Nanobody edits at the surface of a STAS-like domain

The target, a STAS-like domain-containing protein from Bacillales, has the sequence: MVITVSVLDYVDSCYSNDDGAVVFEIIDSLLNKKNKVIVSFEGINSITSSFTNTAFVELIKKYDMDFVKQNLSFVKSNKAINQMIKSRFDFFSNNLQCV

The starting nanobody has the sequence: QVQLVESGGGLVQAGGSLRLSCAVSGRTSIVKAVGWFRQAPGKEREFVAGILRKTGKTYVADSAKGRFTISRDNAKNSVYLQMDSLKPEDTALYYCAAHFLPRDEYIRAEELYAYWGQGTQVTVSS

Computed backbone of the complex, before any changes:
């Protein structure tokens, strides 16, 4: 099933690690039930790296990048939010190393 | 994490009444819907009643309509199932469950319920 989750239904802002943990738990529960998830940022102007790492990068650590790209998408976003997400995903990918 | 604890089950004669309680604890702000499900031996688990926590809108399965009433107390993080005019076919293990979606089209969707209680037994003798 494809399920849309609006961030403002669960948190007042996308600032803290605690905000990120709430959003992570909701997405994780839906992904575990074999759903595809659309995250809506309606009413949100910006997100922090703390929120982004906790909510979304932790999903990549659990499910890997390919799974997240196939099963998680974002709507009602803006340039700042998109840049933050790309930045944190790129940072995570560049720091995965097998020595 | 969210925890759900049912109480109020027991043995009752046909025509009697019971009130089940579901105490919700933990990160309760993410819980948008609470449902009651039941499972009789050898049968599939089935939806009984559900409530949207914000609006208080309720949904009752046809088999229980007019006999069962679901209600909430948001201050106590609790949901109640009042069961009247009980029949032997109401005998089952009753579970409360919770999910995160504030939409009524998902209230009956058992597969979307992320947190479940252990269940409370209701036995209706003839």
């Amino acid at each position: 099933m494809v399920i849309t989750v609006s961030v403002l239904d669960y948190v007042d802002s996308c600032y803290s690690n605690d905000d990120g943990a709430v959003v992570f738990e909701i997405i994780d529960s839906l992904l575990n039930k074999k759903n595809k998830v659309i995250v809506s940022f309606e009413g949100i102007n910006s997100i922090t790296s703390s929120f982004t790492n906790t909510a979304f990068v932790e999903l990549i650590k659990k499910y890997d990048m390919d799974f997240v790209k196939q099963n998680l998408s974002f709507v009602k976003s803006n340039k700042a939010i998109n840049q933050m997400i790309k930045s944190r995903f790129d940072f995570f990918s560049n720091n995965l190393q097998c020595v | 994490q969210v925890q759900l604890v049912e109480s109020g089950g027991g043995l009752v004669q046909a025509g009697g009444s019971l009130r089940l309680s579901c105490a919700v604890s933990g990160r309760t702000s993410i819980v948008k819907a609470v449902g009651w499900f039941r499972q009789a031996p050898g049968k599939e688990r089935e939806f009984v009643a559900g409530i949207l926590r914000k609006t208080g809108k309720t949904y009752v399965a046809d088999s229980a309509k007019g006999r069962f009433t679901i209600s909430r107390d948001n201050a106590k993080n609790s949901v109640y199932l009042q069961m009247d005019s009980l029949k032997p076919e109401d005998t089952a293990l009753y579970y409360c469950a919770a999910h995160f979606l504030p939409r009524d089209e998902y209230i009956r969707a058992e597969e979307l319920y992320a947190y479940w209680g252990q269940g409370t037994q209701v036995t209706v003798s003839s």

The site on the target combines a strand (Val2 to Val5), helical residues (Asp9, Tyr10 and a face running from Ala21 to Lys33) and the loop residues Met1 and Asn35. The nanobody meets it mainly through its CDR1 and CDR3 loops. Both chains are numbered sequentially, without an antibody scheme. All structures and binding outcomes here are computed rather than measured. Each mutant is made from, and compared with, the current lead, initially the starting design.

1. Phe100Trp + Arg103Ser is expected to weaken the complex greatly. In CDR3, Phe100 rests against target Ile26 and Ser29 and forms a backbone hydrogen bond to target Tyr10, while Arg103 has no lasting contact. The mutant cannot be placed reliably on the target. The larger indole may crowd the helix, although the edits are not separated.

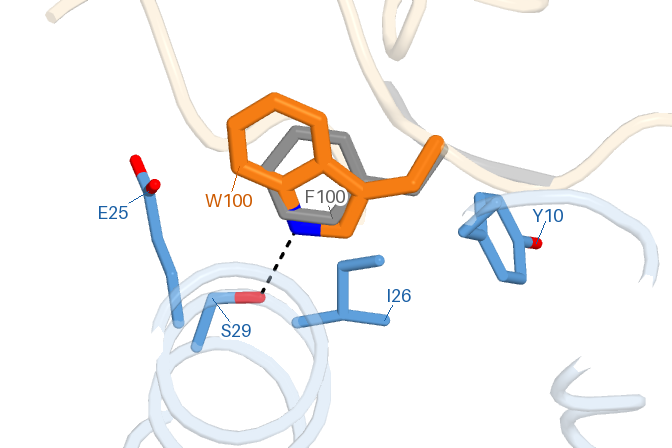
Phe100Trp near target Tyr10, Glu25, Ile26 and Ser29, with the old side chain gray, the new one orange and target residues blue. These views use one predicted model apiece and draw its polar contacts as dashes; the text counts only contacts that most of the models share.

2. Predicted binding with Arg27Pro + Phe100Trp + Leu101Arg worsens sharply, and no dependable complex emerges. In CDR1, Arg27 lies along target Val22 and forms a salt bridge with target Glu25, which proline cannot do. Besides enlarging position 100, the mutant puts a charge where Leu101 meets the hydrophobic Ile3 of the target. Any of these could be responsible.

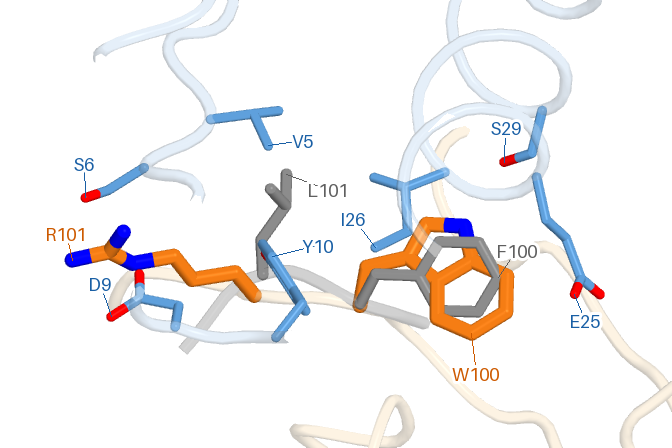
Phe100Trp and Leu101Arg, overlaid on the earlier pose, near target Val5, Asp9, Tyr10 and Ile26.

3. The Tyr106Leu + Tyr115Leu mutant should bind about as well as the current lead. In CDR3, Leu106 only grazes target Met1, which the tyrosine lay against, and Leu115 gives up the hydrogen bond to target Glu25. The backbone bond from framework Gln1 to Glu25 also disappears, while binder Ile30 gains contact with target Ile26. The lost contacts seem dispensable or compensated, and the lead is unchanged.

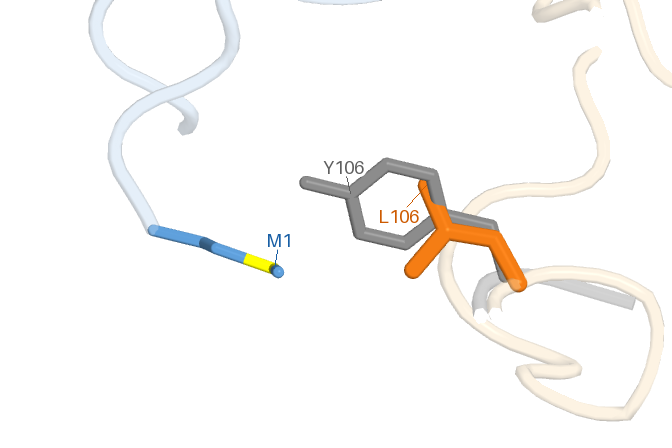
Tyr106Leu beside target Met1.

4. Leu52Arg + Phe100Leu is a probable improvement and becomes the current lead. Position 52, in CDR2, stays clear of the target before and after. Leu100 keeps the backbone bond to target Tyr10 and the contact with Ile26 but releases Ser29, and Ile30 of CDR1 now also reaches target Ile26. The smaller leucine may let both loops settle around this hydrophobic residue, though Arg52 could contribute indirectly.

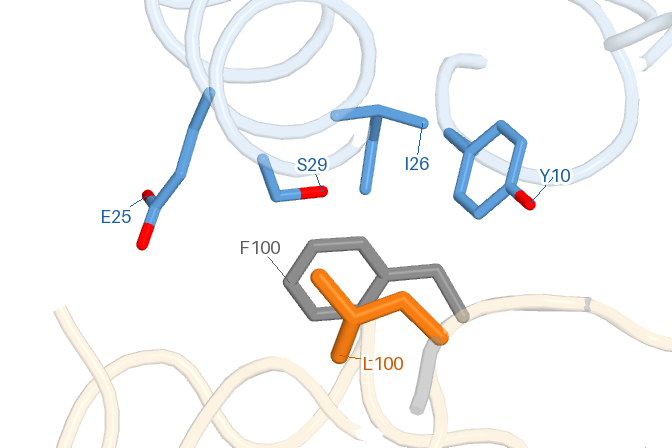
Phe100Leu near target Tyr10, Glu25, Ile26 and Ser29.

5. Arg103Trp + Leu112Asp is expected to destabilize the complex severely, leaving its geometry uncertain. In CDR3, Leu112 lies against target Met1, and aspartate is a poor partner for that nonpolar side chain. Tryptophan also adds bulk at a position with no persistent contact, so the cause is ambiguous.

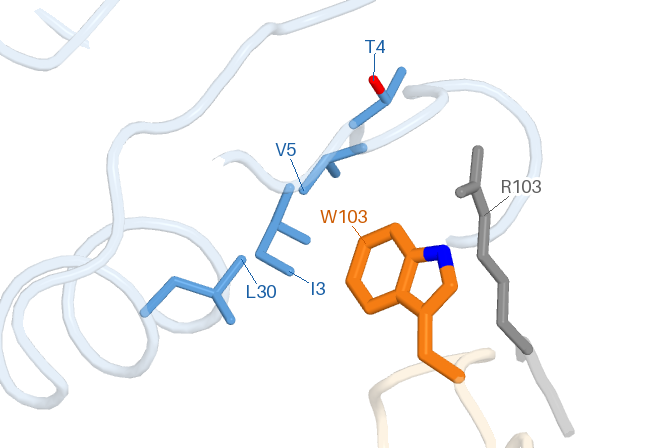
Arg103Trp near target Ile3, Thr4, Val5 and Leu30.

6. Modelled binding with Ile30Val + Leu100Tyr + Ala114Glu falls steeply, and the nanobody finds no convincing position. Ile30 sits against target Tyr10, Glu25 and Ile26, and valine shortens its reach. Tyrosine adds bulk and a hydroxyl beside the same Ile26, while glutamate replaces a small CDR3 residue that skims target Ser29. Together they may spoil the fit along the helix.

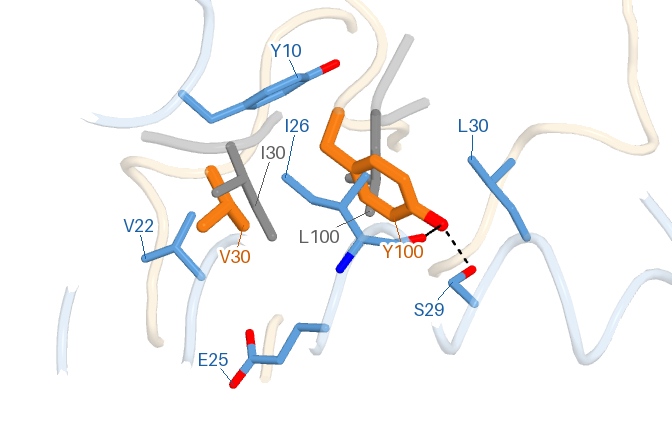
Leu100Tyr and Ile30Val near target Tyr10, Val22, Glu25 and Ile26.

7. The Leu100His + Ala114Ser mutant should bind far less avidly than the current lead. Its placement is unresolved. Both edits add polarity, one against target Ile26 and the other beside target Ser29. Histidine is the more drastic change and the likelier cause, since it replaces a hydrophobic contact.

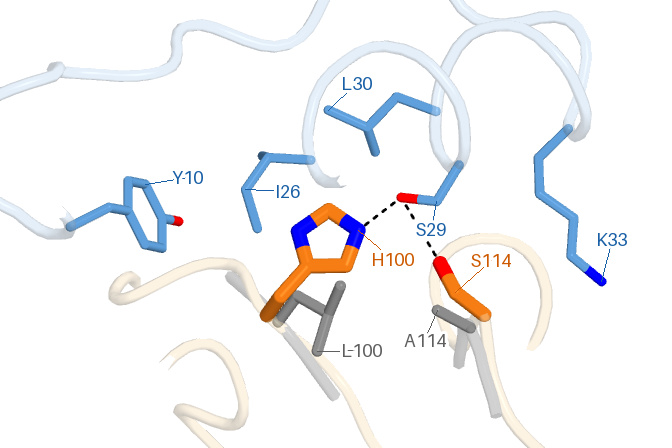
Leu100His and Ala114Ser near target Tyr10, Ile26, Ser29 and Lys33.

8. Arg27Ser + Tyr106Phe + Tyr115Phe is probably a major impairment, with no reliable bound arrangement. Serine cannot replace the salt bridge to target Glu25, and Phe115 lacks the hydroxyl to bond with that residue. Phe106 retains a ring for target Met1 and Ile3. Because mutant 3 tolerates losing both tyrosines, suspicion falls chiefly on the loss of Arg27.

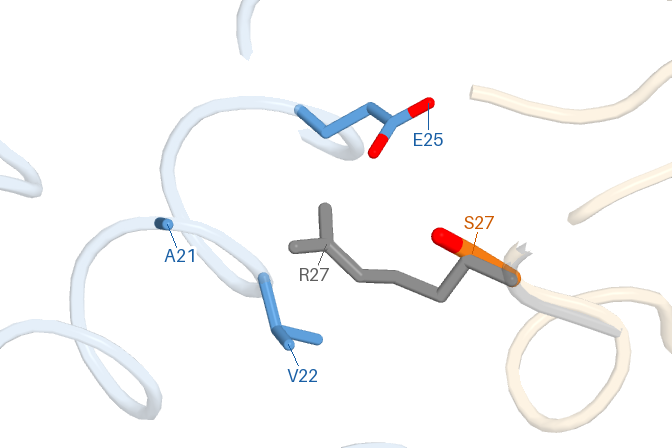
Arg27Ser, overlaid on the earlier pose, near target Ala21, Val22 and Glu25.

9. Leu101Glu + Tyr113His is expected to weaken the complex markedly, and no trustworthy structure results. In the current lead, Leu101 contacts target Ile3 and Leu30, bridging strand and helix. A carboxylate would be costly to bury there, which seems more consequential than altering Tyr113, a CDR3 residue that only brushes target Lys33.

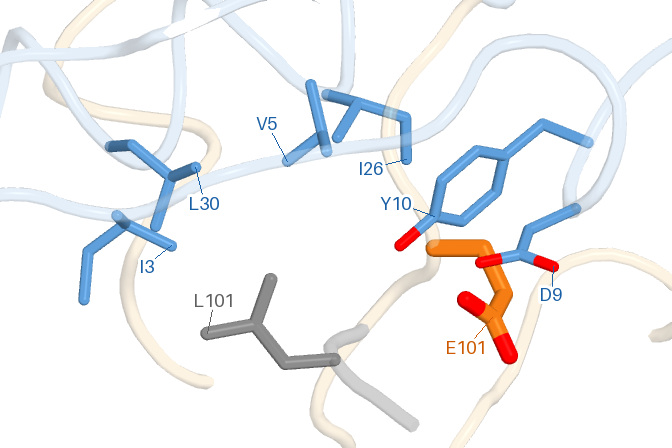
Leu101Glu, overlaid on the earlier pose, near target Ile3, Val5, Ile26 and Leu30.

10. Computed binding with Arg27Lys + Ile30Thr + Leu100Ala deteriorates greatly, and the binding mode is undefined. Lysine keeps the charge facing target Glu25 but lacks arginine's broad hydrogen-bonding group. Threonine and alanine both withdraw nonpolar surface from target Ile26, plausibly leaving it poorly covered.

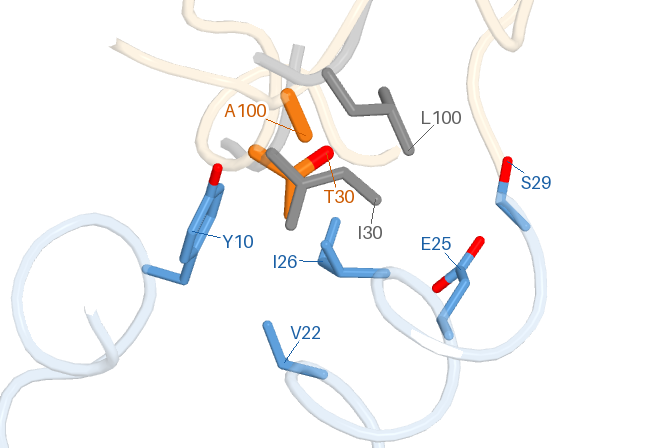
Leu100Ala and Ile30Thr near target Tyr10, Val22, Glu25 and Ile26.

11. The Leu100Ile + Ala114His mutant should bind much more weakly than the current lead. Ile100 preserves the backbone bond to target Tyr10 and the contact with Ile26, and His114 lies against target Ser29 and Asn32, where alanine had little contact. These contacts do not explain the decline, although isoleucine's branching or histidine's bulk might strain the loop.

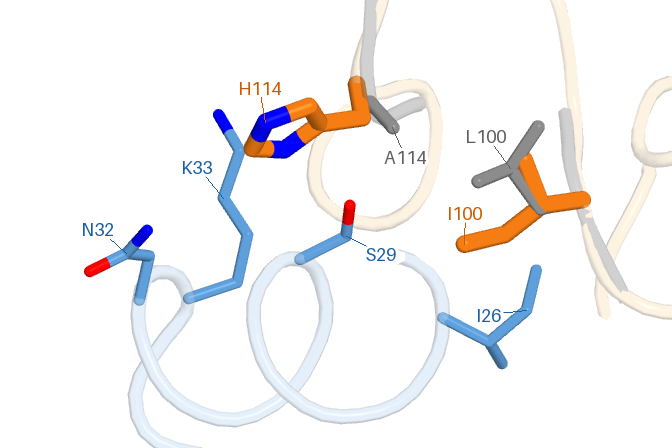
Leu100Ile and Ala114His near target Ile26, Ser29, Asn32 and Lys33.

12. Arg27Thr + Glu111Tyr is a probable impairment. Thr27 loses the salt bridge and the contact with target Val22, only grazing Glu25. In CDR3, position 111 exchanges faint contacts with target Met1 and Lys33 for faint ones with Lys33 and Asn35. Binder Tyr113 gains a backbone hydrogen bond to target Lys33, apparently too little to offset the missing arginine.

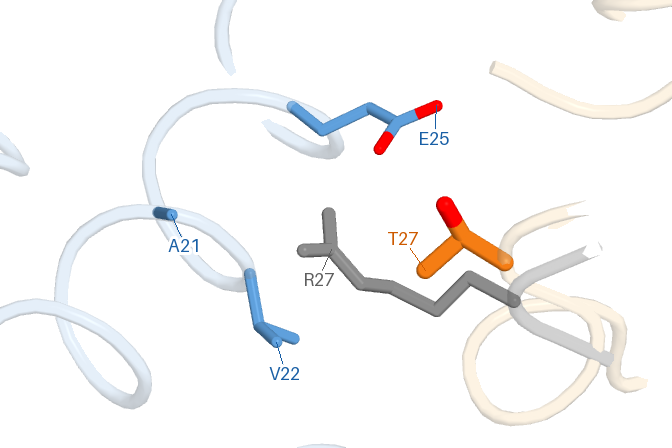
Arg27Thr near target Ala21, Val22 and Glu25.

13. Leu100Lys + Leu112Phe is expected to loosen the complex drastically, leaving no credible orientation. Lysine brings a charge to the hydrophobic contact with target Ile26, and phenylalanine places a rigid ring where leucine meets target Met1. Either mismatch could account for the result.

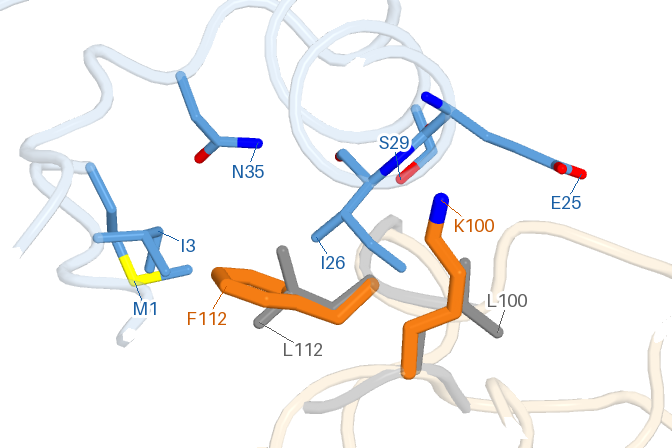
Leu100Lys and Leu112Phe, overlaid on the earlier pose, near target Met1, Ile3, Glu25 and Ile26.

14. Predicted binding with Tyr106His + Leu112Phe + Tyr115Gln worsens greatly, and the nanobody's position is again uncertain. Histidine offers target Met1 and Ile3 a smaller, more polar ring, and glutamine may not reach target Glu25 as tyrosine does. Leu112Phe is shared with mutant 13, which casts suspicion on it without isolating it.

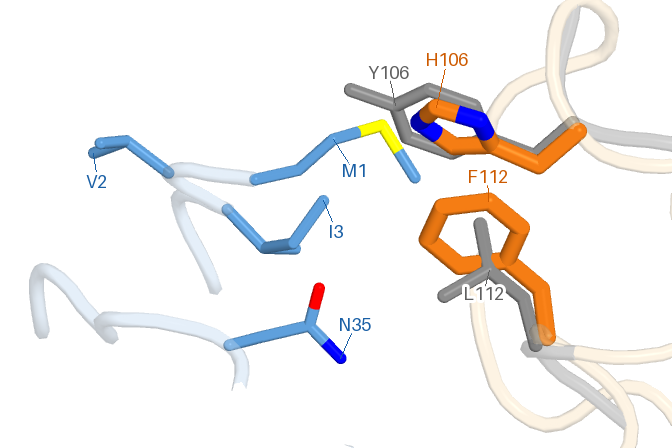
Leu112Phe and Tyr106His, overlaid on the earlier pose, near target Met1, Val2, Ile3 and Asn35.

15. The Leu100Phe + Leu101Ile + Arg103Tyr mutant should bind far more weakly than the current lead. No reliable complex is obtained. The starting design accommodates Phe100 against target Ile26, so that reversion alone is an unlikely explanation. Isoleucine may fit poorly against target Ile3 and Leu30, or a ring at 103 may disturb the loop, as is also possible in mutant 5.

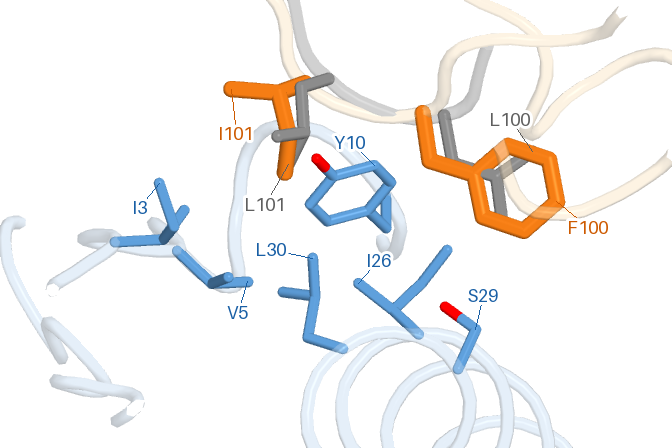
Leu100Phe and Leu101Ile near target Ile3, Tyr10, Ile26 and Leu30.

16. Arg103Glu + Arg108Tyr is a likely improvement, and both edits pass into the current lead. Neither CDR3 arginine has a stable contact with the target. Glu103 lightly touches target Thr4, while Tyr108 remains off the interface. So small a change in contacts hardly explains the gain, which may reflect the loop's charge or conformation.

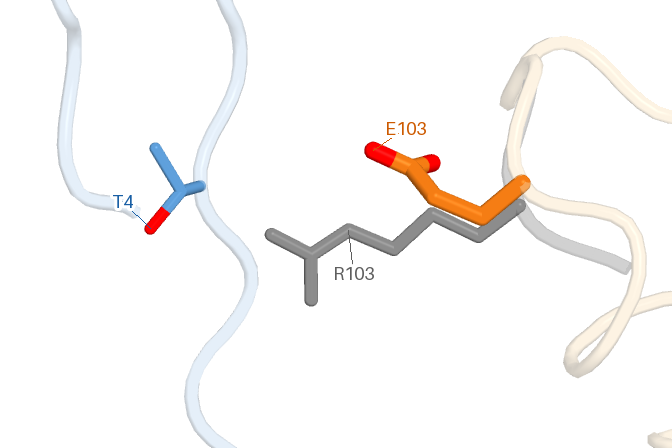
Arg103Glu beside target Thr4.

17. Arg27Met + Leu100Met + Ala114Asp is expected to weaken the complex substantially. Arg27, which now also touches target Ala21, gives way to a methionine that lies against Val22 and Glu25 but cannot form the salt bridge. Met100 keeps leucine's contacts and adds target Ser29, which Asp114 also meets, while binder Tyr106 loses target Ile3. The added contacts seem unable to make up for these losses.

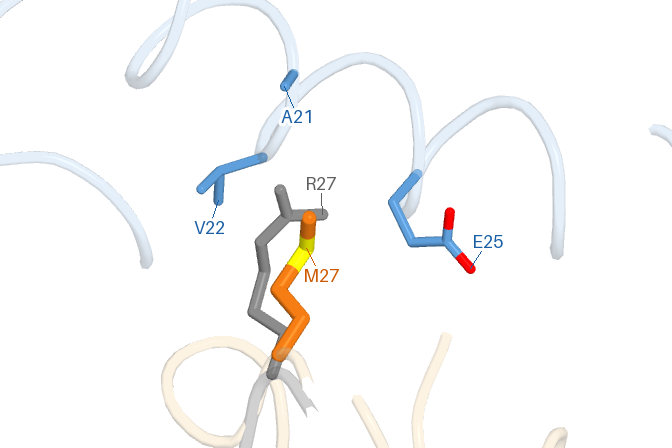
Arg27Met near target Ala21, Val22 and Glu25.

18. Modelled binding with His99Leu + Glu105Arg + Ile107Val improves, making this mutant the current lead. None of these CDR3 positions holds a contact with the target before or after, and binder Arg27 loses its contact with target Ala21. The contacts offer no explanation, though an indirect effect on loop shape is possible.

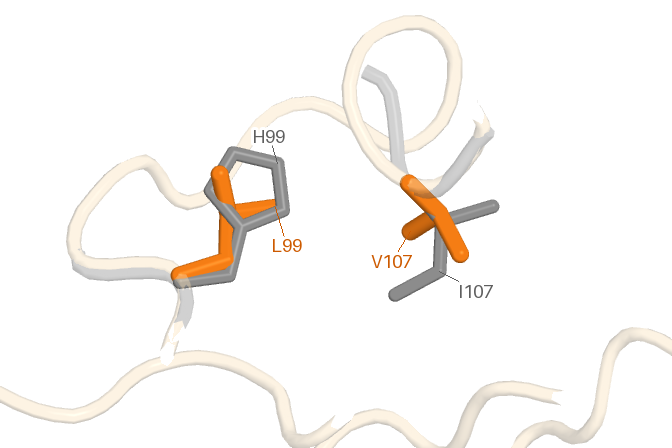
His99Leu and Ile107Val, with no target residue close enough to be drawn.

The best design overall combines Leu52Arg + His99Leu + Phe100Leu + Arg103Glu + Glu105Arg + Ile107Val + Arg108Tyr. It is predicted to bind far better than the starting design, with a confidently modelled interface.

Its sequence is: QVQLVESGGGLVQAGGSLRLSCAVSGRTSIVKAVGWFRQAPGKEREFVAGIRRKTGKTYVADSAKGRFTISRDNAKNSVYLQMDSLKPEDTALYYCAALLLPEDRYVYAEELYAYWGQGTQVTVSS

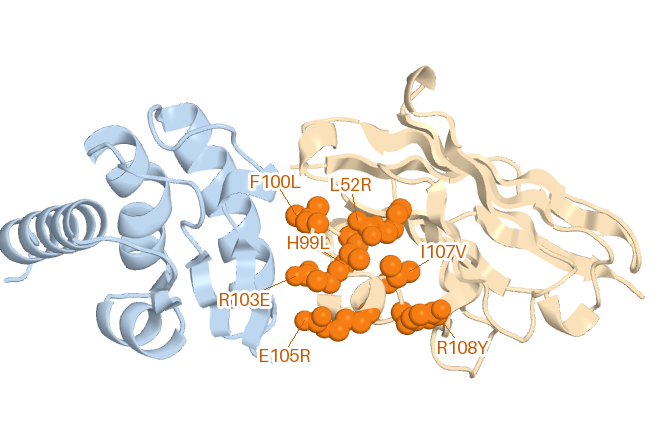
The final complex, with the target pale blue, the binder pale orange and side chains that differ from the start as orange spheres.

The predictions favor a binder that covers the target's hydrophobic patch with aliphatic side chains and engages the acidic residue beside it. Binder Leu100 and Ile30 share target Ile26, Leu101 spans target Ile3 and Leu30, and Tyr106 and Leu112 also cover Ile3. Binder Lys32 lies against target Tyr10 and bonds to the backbone of Asp9, although it is never varied. Arginine is favored at binder position 27, where it pairs with target Glu25 and rests on Val22, and every mutant replacing it is predicted to bind worse. The hydrogen bonds from binder Gln1 and Tyr115 to Glu25 appear more negotiable.

Because every mutant carries several edits, preferences at single positions remain inferences. The predictions argue against charge or added bulk at binder positions 100, 101 and 112, against shortening Ile30, against enlarging Ala114 and against aromatic rings at 103. Even close relatives of leucine at 100 and 101 appear only in mutants with much weaker predicted binding. What the predictions favor is keeping this compact core, with leucine at 100, and seeking further gains at CDR3 positions that have little or no contact with the target.